# Nanobody mutations against a nuclear transport factor 2 family protein

Target sequence (possibly a single domain): MPQTITQTVTDYVHAMAYADEGLMRDVFDPRASIVGTFEGEIEWLSLEDFVDQMRKSERGLPDHDPAFEIMGIDKEGDSASVKLTTRFDGMDFYEYLSLLERDGSWSIVHKLYHIKP

Starting nanobody, numbered sequentially like the target: QVQLQESGGGLVQAGGSLRLSCAASGRTFGINAMGWFRQAPGKEREFVAAINWSGGRTNYADSVKGRFTISRDNAKNTVYLQMNSLKPEDTAVYYCAAYALVKPFLFKYYWGQGTQVTVSS

Predicted starting complex, target first:
């Protein structure tokens, strides 16, 4: 099925919330980067590094309903950026996703995150 | 990294009350939630109660709902478990747990040493 921007973002949020490696690989380009600041240091992760952290993460509290809100989509042809807020295991994030369209499907090529205090 | 110290356990008669405390020290800035698990002899460790650090949302196991209350003191990095209407089946070692972000997308549990609660009939 072709992936819309909104469907790709929704699938990403679900993949993160449920540690679904297959779905995560479906929504990300294999060359994607995941970048942000953690404890004062810039973290530059490949998709494989990101998936490895997700896989090794211990499951949280019994209430796992993912929450997100798309704050904006800026699309130009086969390029787009999306700003969203997400909540995973009690942590809130601002996220900026860069996406490209290929063969009618949108894939994430870059994730920039900010961990909300 | 995160160190947890429980206190408040002991022997109590059925129908009585106890209040457990758990103080967190060390690298506390990554803690997302704290809570309590318990383990009776010969049984699996089971979830009891938890409280999120942001927003204060609580969750309880069905077996303790209405009898136990979890709360926190932000100034002391401490969580409390008020246990009322205690029953012999509440007898267990109670473990404090912290759920903390240790890498950007890696959450880990930290555990205390445990405190014994014994409810006599």
């Amino acid at each position: 099925m072709p992936q819309t921007i909104t469907q790709t973002v929704t699938d990403y949020v679900h993949a993160m919330a449920y540690a679904d490696e297959g779905l995560m690989r479906d929504v990300f380009d294999p060359r994607a980067s995941i970048v942000g600041t953690f404890e004062g240091e810039i973290e530059w992760l490949s998709l494989e590094d990101f998936v490895d952290q997700m896989r090794k993460s211990e499951r949280g509290l019994p209430d796992h309903d993912p929450a997100f809100e798309i704050m904006g989509i800026d699309k130009e042809g086969d390029s787009a950026s999306v700003k969203l807020t997400t909540r995973f295991d009690g942590m809130d994030f601002y996220e900026y996703l860069s996406l490209l369209e290929r063969d009618g499907s949108w894939s994430i090529v870059h994730k920039l995150y900010h961990i909300k205090p | 990294q995160v160190q947890l110290q429980e206190s408040g356990g002991g022997l109590v008669q059925a129908g009585g009350s106890l209040r457990l405390s758990c103080a967190a020290s060390g690298r506390t800035f990554g803690i997302n939630a704290m809570g309590w698990f318990r383990q009776a002899p010969g049984k699996e460790r089971e979830f009891v109660a938890a409280i999120n650090w942001s927003g204060g949302r609580t969750n309880y196991a069905d077996s303790v709902k209405g009898r136990f209350t979890i709360s926190r003191d932000n100034a002391k990095n401490t969580v409390y478990l008020q246990m009322n209407s205690l029953k012999p089946e509440d007898t267990a070692v109670y473990y404090c747990a912290a759920y903390a972000l240790v890498k950007p997308f890696l959450f880990k549990y930290y555990w205390g040493q445990g405190t014994q609660v014994t409810v006599s009939s």

All structures and binding changes were computational predictions, not laboratory measurements.

## N to D at position 32

This CDR1 mutation left predicted affinity unchanged and was not kept. Like N32, D32 lay against target M91, and it also reached neighbouring G90.

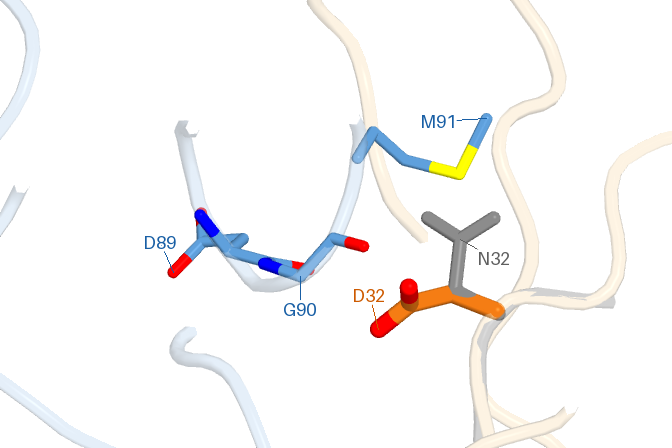
N to D at position 32 near target G90 and M91, with the old side chain gray, the new orange and the target blue. Throughout, dashed lines are the polar contacts of just the one model drawn; only those that persist from model to model count as bonds in the text.

## R to H at position 27, Y to T at 99, L to F at 101, P to T at 104

This candidate, mutated in CDR1 and CDR3, was a far poorer predicted binder. In the parent sequence, R27 paired with target E39, Y99 hydrogen-bonded to target E58, G60 and D89, and L101 and P104 rested on target F38. The candidate could not be placed reliably, leaving the cause unresolved.

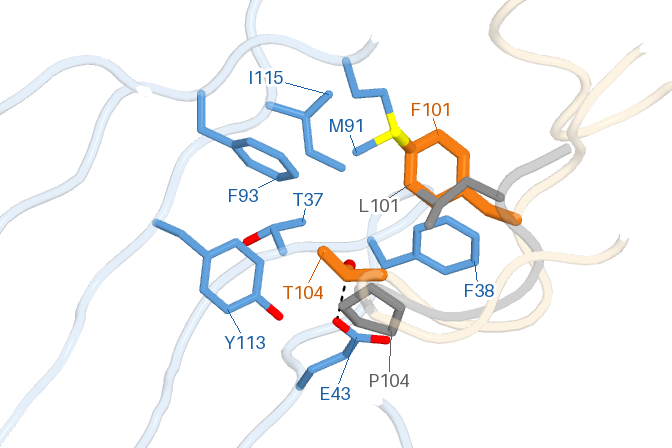
P to T at position 104 and L to F at 101, near target F38 and Y113.

## N to V at position 52, K to R at 108

These CDR2 and CDR3 mutations were predicted to be neutral and were dropped. N52 had lacked a steady contact, and V52 only grazed target L61. R108 retained the positive charge but met target E58 more lightly than K108 had.

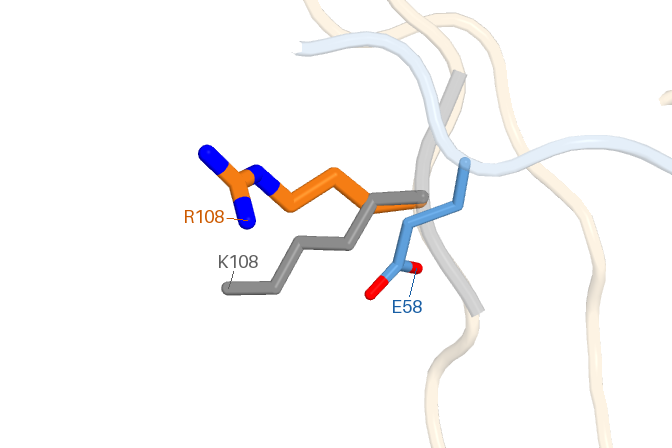
K to R at position 108, beside target E58.

## F to A at position 29, G to L at 30

This CDR1 pair gave a predicted gain and became the parent sequence. A29 gave up the contact with target E39, while L30, replacing an unengaged glycine, covered both E39 and F38. Leucine plausibly suited that aromatic neighbour, although neither mutation was tested alone.

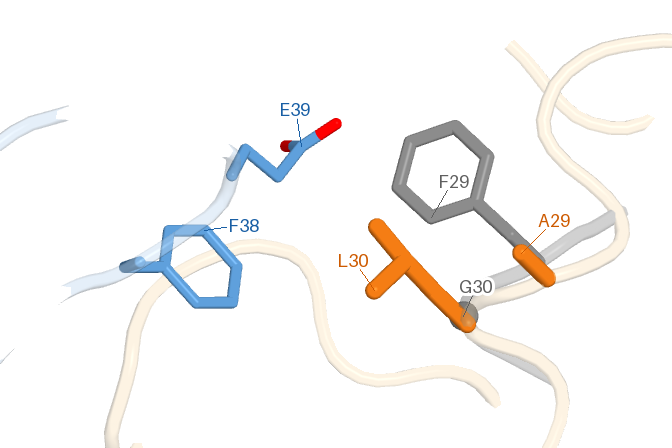
G to L at position 30 and F to A at 29, near target F38 and E39.

## F to R at position 105, F to W at 107

Predicted affinity fell with these CDR3 mutations. F105 had occupied a largely hydrophobic pocket including target M16, I34, L45, F50, K111 and Y113. Of these, R105 retained only M16 and F50, and its charge may have been poorly accommodated. W107 preserved the backbone hydrogen bonds to target S57 and E58 and added contact with F88.

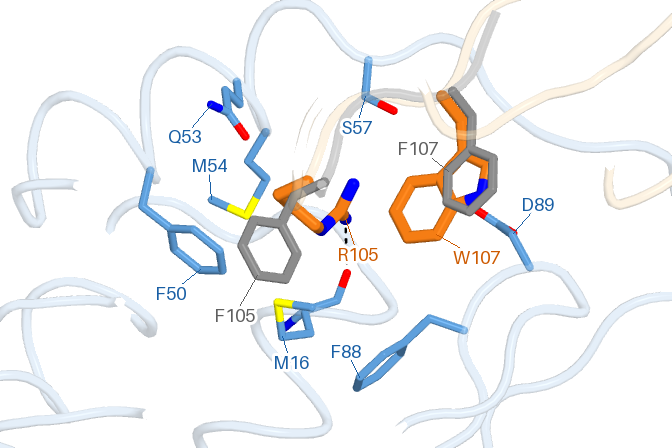
F to R at position 105 and F to W at 107, near target M16, F50 and F88.

## F to G at position 105, Y to T at 109

A large predicted loss followed this CDR3 pair. It removed the ring from the pocket and shortened residue 109, which had lain against target E58 and hydrogen-bonded to the backbone of R59. No dependable binding arrangement emerged to separate the effects.

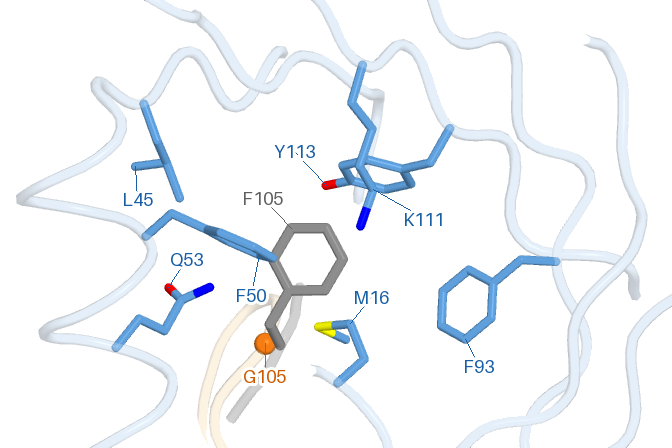
F to G at position 105, amid target M16, F50 and Y113.

## R to H at position 27, N to I at 32

These CDR1 mutations made no appreciable predicted difference and were set aside. H27 lost the salt bridge to target E39. I32 traded a hydrogen bond to the backbone of target D89 for contact with G90. Neither polar interaction appeared essential.

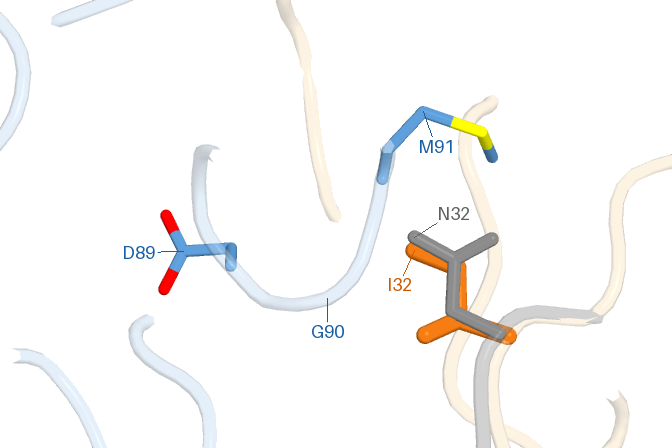
N to I at position 32, near target D89, G90 and M91.

## F to Y at position 105, F to L at 107

This CDR3 candidate was a poorer predicted binder. Y105 gained a hydrogen bond to target E95 but lost I34, L45 and the backbone bond to Q53. L107 stayed against target M91 but left D89. The hydroxyl may have shifted the ring unfavourably, though its effect was not isolated.

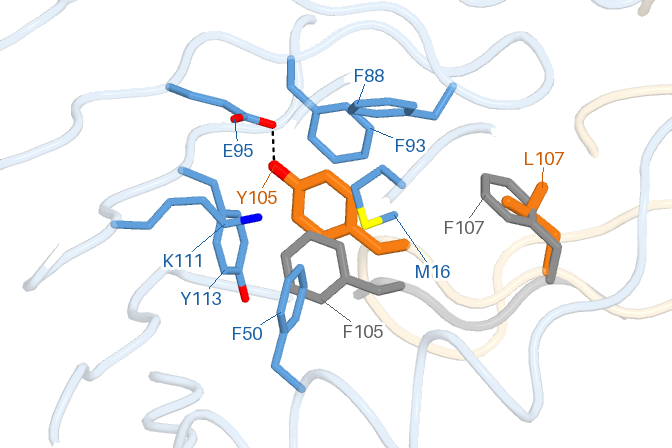
F to Y at position 105 and F to L at 107, near target F50, F88 and E95.

## N to G at position 32, Y to L at 99

Predicted affinity rose, and this CDR1 and CDR3 pair was carried forward. G32 barely met target D89 to M91. L99 lacked the tyrosine's hydrogen bonds but still lay against target R59 and D89. Binder N52 and S54 newly engaged target G90 and R87, respectively, suggesting that the smaller residues let CDR2 settle closer.

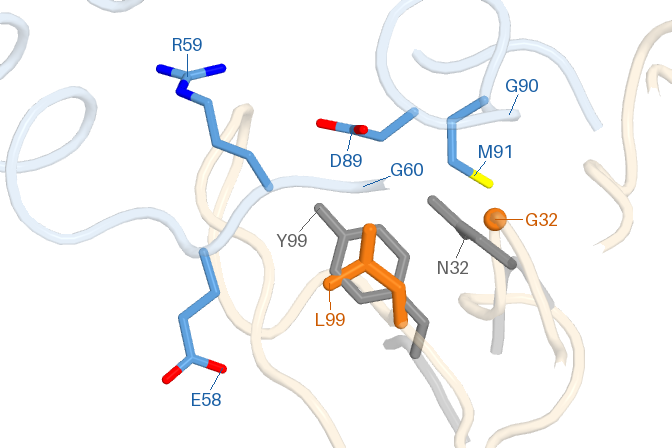
Y to L at position 99 and N to G at 32, near target R59, D89 and M91.

## S to H at position 54, F to S at 107

Predicted binding held steady with these CDR2 and CDR3 mutations, which were not retained. H54 lost the serine's hydrogen bonds to target G90 and D92. S107 shed the ring's contacts with target F88, D89 and M91 but kept the backbone bonds to S57 and E58, which perhaps mattered more.

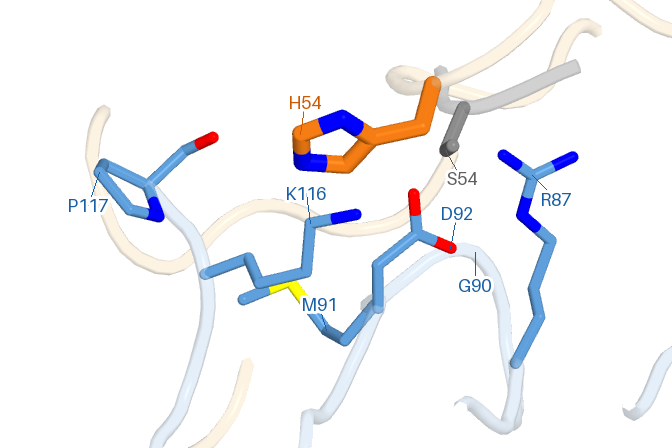
S to H at position 54, near target R87, G90 and D92.

## S to R at position 54, F to G at 105

This CDR2 and CDR3 candidate matched the parent sequence in predicted affinity and did not replace it. R54 hydrogen-bonded to target R87 and G90 and reached M91. G105 largely vacated the pocket, while binder P104 picked up target L45 and Q53, possibly compensating. The ring was therefore dispensable in this setting.

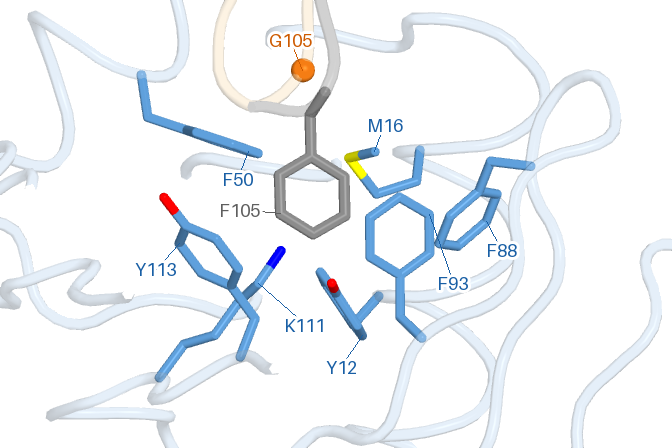
F to G at position 105, amid target M16, F50 and F93.

## L to R at position 30, G to R at 32

These CDR1 arginines were expected to hurt greatly. R30 abandoned target F38 for a salt bridge with E39, which binder R27 lost. R32 only brushed target M91, and binder S54 lost its backbone bond to G90. Competition for E39 or crowding near CDR2 could have been responsible.

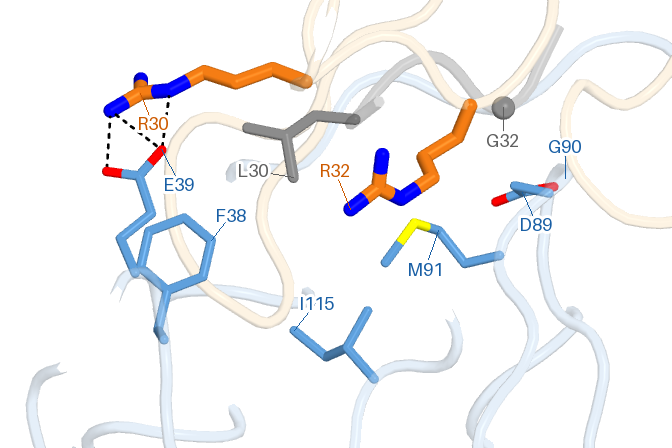
L to R at position 30 and G to R at 32, near target F38, E39 and M91.

## N to A at position 52, K to R at 103

No predicted gain or loss came from this CDR2 and CDR3 pair, and it was dropped. A52 loosened the contact with target G90. R103 stayed against target Q53 and added a salt bridge to E43, without net benefit.

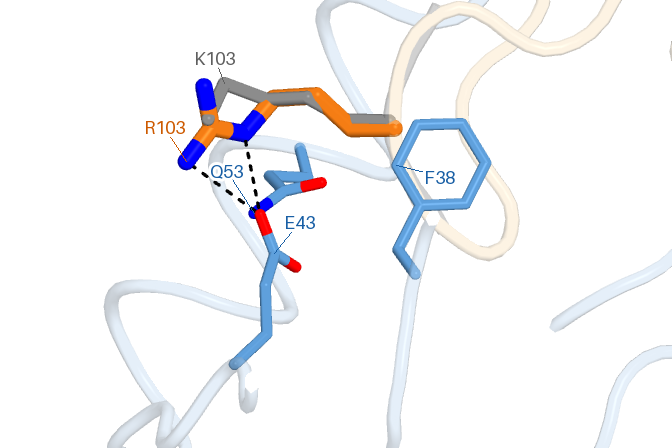
K to R at position 103, near target E43 and Q53.

## R to D at position 27, L to V at 30, L to F at 101, F to L at 105

Predicted affinity fell sharply with these CDR1 and CDR3 mutations, and the candidate could not be positioned with confidence. D27 put a negative charge where R27 had paired with target E39, while V30 and L105 shrank hydrophobic side chains. F101 may have crowded the site L101 filled among target F38, M91, F93 and I115. No single cause could be assigned.

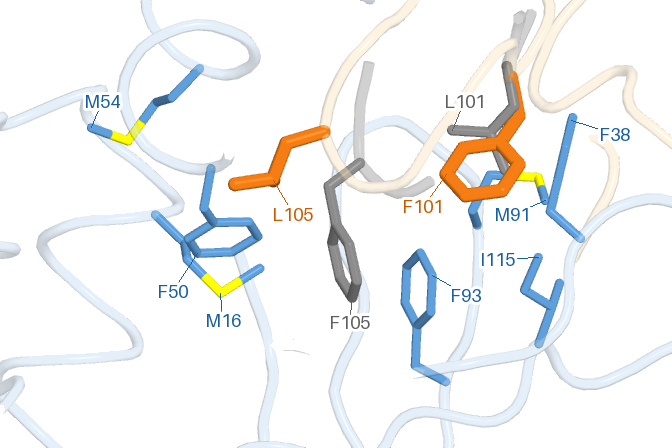
F to L at position 105 and L to F at 101, near target F38, F50 and F93.

## G to N at position 32, K to W at 108

This CDR1 and CDR3 candidate was a much poorer predicted binder, with no trustworthy modelled placement. N32 restored a side chain beside target D89 to M91, and W108 replaced the lysine lying against target E58. Earlier parent sequences had tolerated N32, so W108 was a plausible but unproven cause.

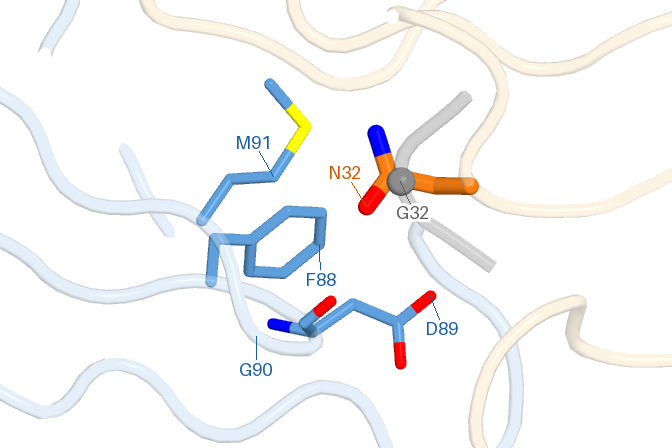
G to N at position 32, near target D89, G90 and M91.

## W to Q at position 53, G to S at 55, F to H at 105, L to D at 106

Together, these CDR2 and CDR3 mutations gave a predicted gain and formed the new parent sequence. Q53 of the binder, like W53, only skimmed target G90, while S55 added a hydrogen bond to target D65. H105 kept a ring against target M16, F50 and Y113 and regained the backbone bond to Q53. D106 hydrogen-bonded to the backbone of target S57 and lay beside K56, whose charge may have suited it. Individual contributions remained unknown.

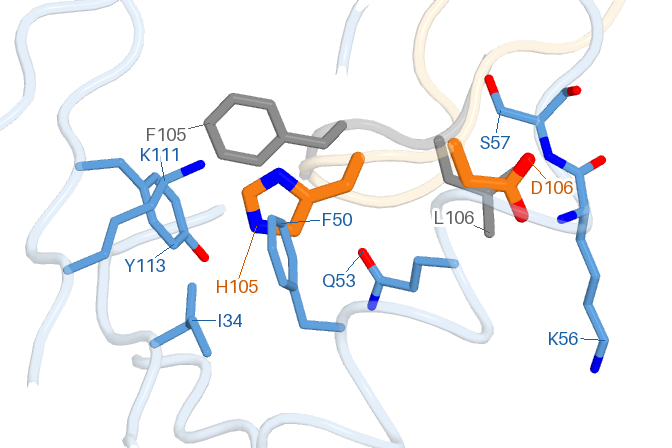
F to H at position 105 and L to D at 106, near target F50, Q53 and K56.

## Y to H at position 109

This CDR3 mutation was expected to help and was kept. H109 retained the backbone bond to target E58, added a side-chain hydrogen bond to it, and bonded to the backbone of G60 instead of R59. The smaller polar ring appeared to suit this loop, even though binder S55 lost its bond to target D65.

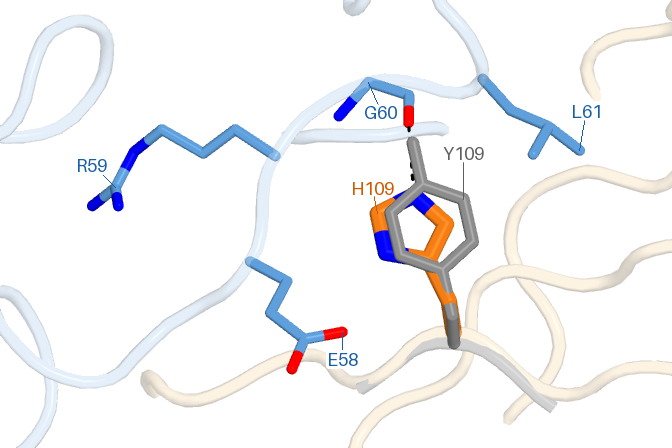
Y to H at position 109, beside target E58 to L61.

## R to Y at position 27, S to N at 55

Predicted affinity barely moved, and these CDR1 and CDR2 mutations were not adopted. Y27 rested against target E39 in place of the salt bridge. N55, like S55, hardly reached target R87.

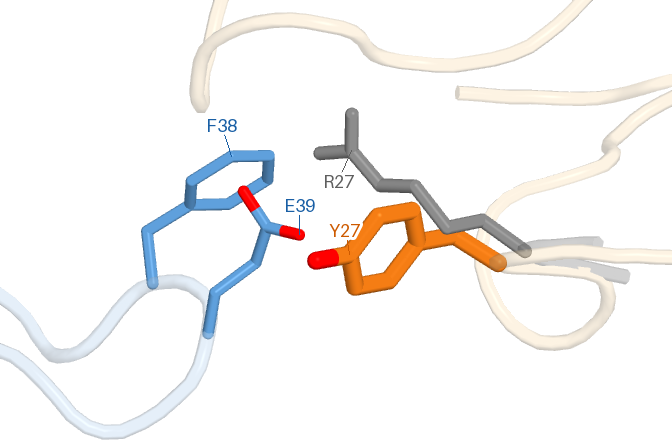
R to Y at position 27, near target F38 and E39.

## The final design and the target's preferences

The best design, a far better predicted binder than the start, was the candidate that introduced H109: QVQLQESGGGLVQAGGSLRLSCAASGRTALIGAMGWFRQAPGKEREFVAAINQSSGRTNYADSVKGRFTISRDNAKNTVYLQMNSLKPEDTAVYYCAALALVKPHDFKHYWGQGTQVTVSS

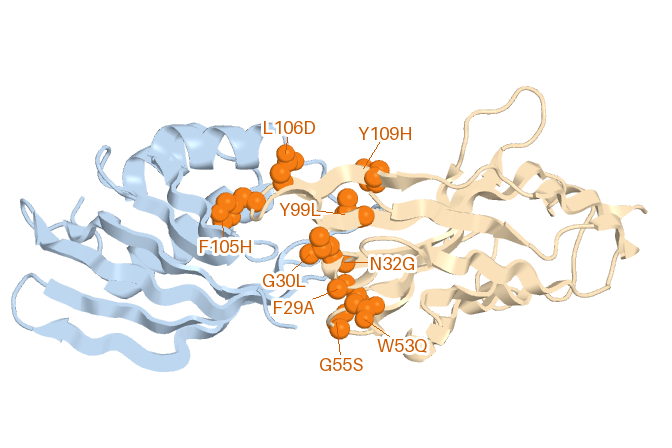
The final complex, with the target pale blue, the binder pale orange and side chains differing from the start as orange spheres.

CDR3 carried most of the modelled interface. The predictions favored binder residues 105 to 109 running along target Q53 to G60, held by backbone hydrogen bonds, with a small polar ring at 109. Only H109 produced a predicted gain in isolation. H105 in the pocket and acidic D106 beside target K56 were favored as part of a group, although glycine at 105 and serine at 107 were each tolerated in one setting.

The predictions also favored nonpolar L30, L101 and P104 around target F38, and G32 with L99 near target D89. Positions 27, 52, 54 and 55 accepted some variation, and added salt bridges brought no evident benefit. Choices to avoid, all inferred from combined mutations, included arginines at 30 and 32, F101, R or Y at 105, W108 and T109.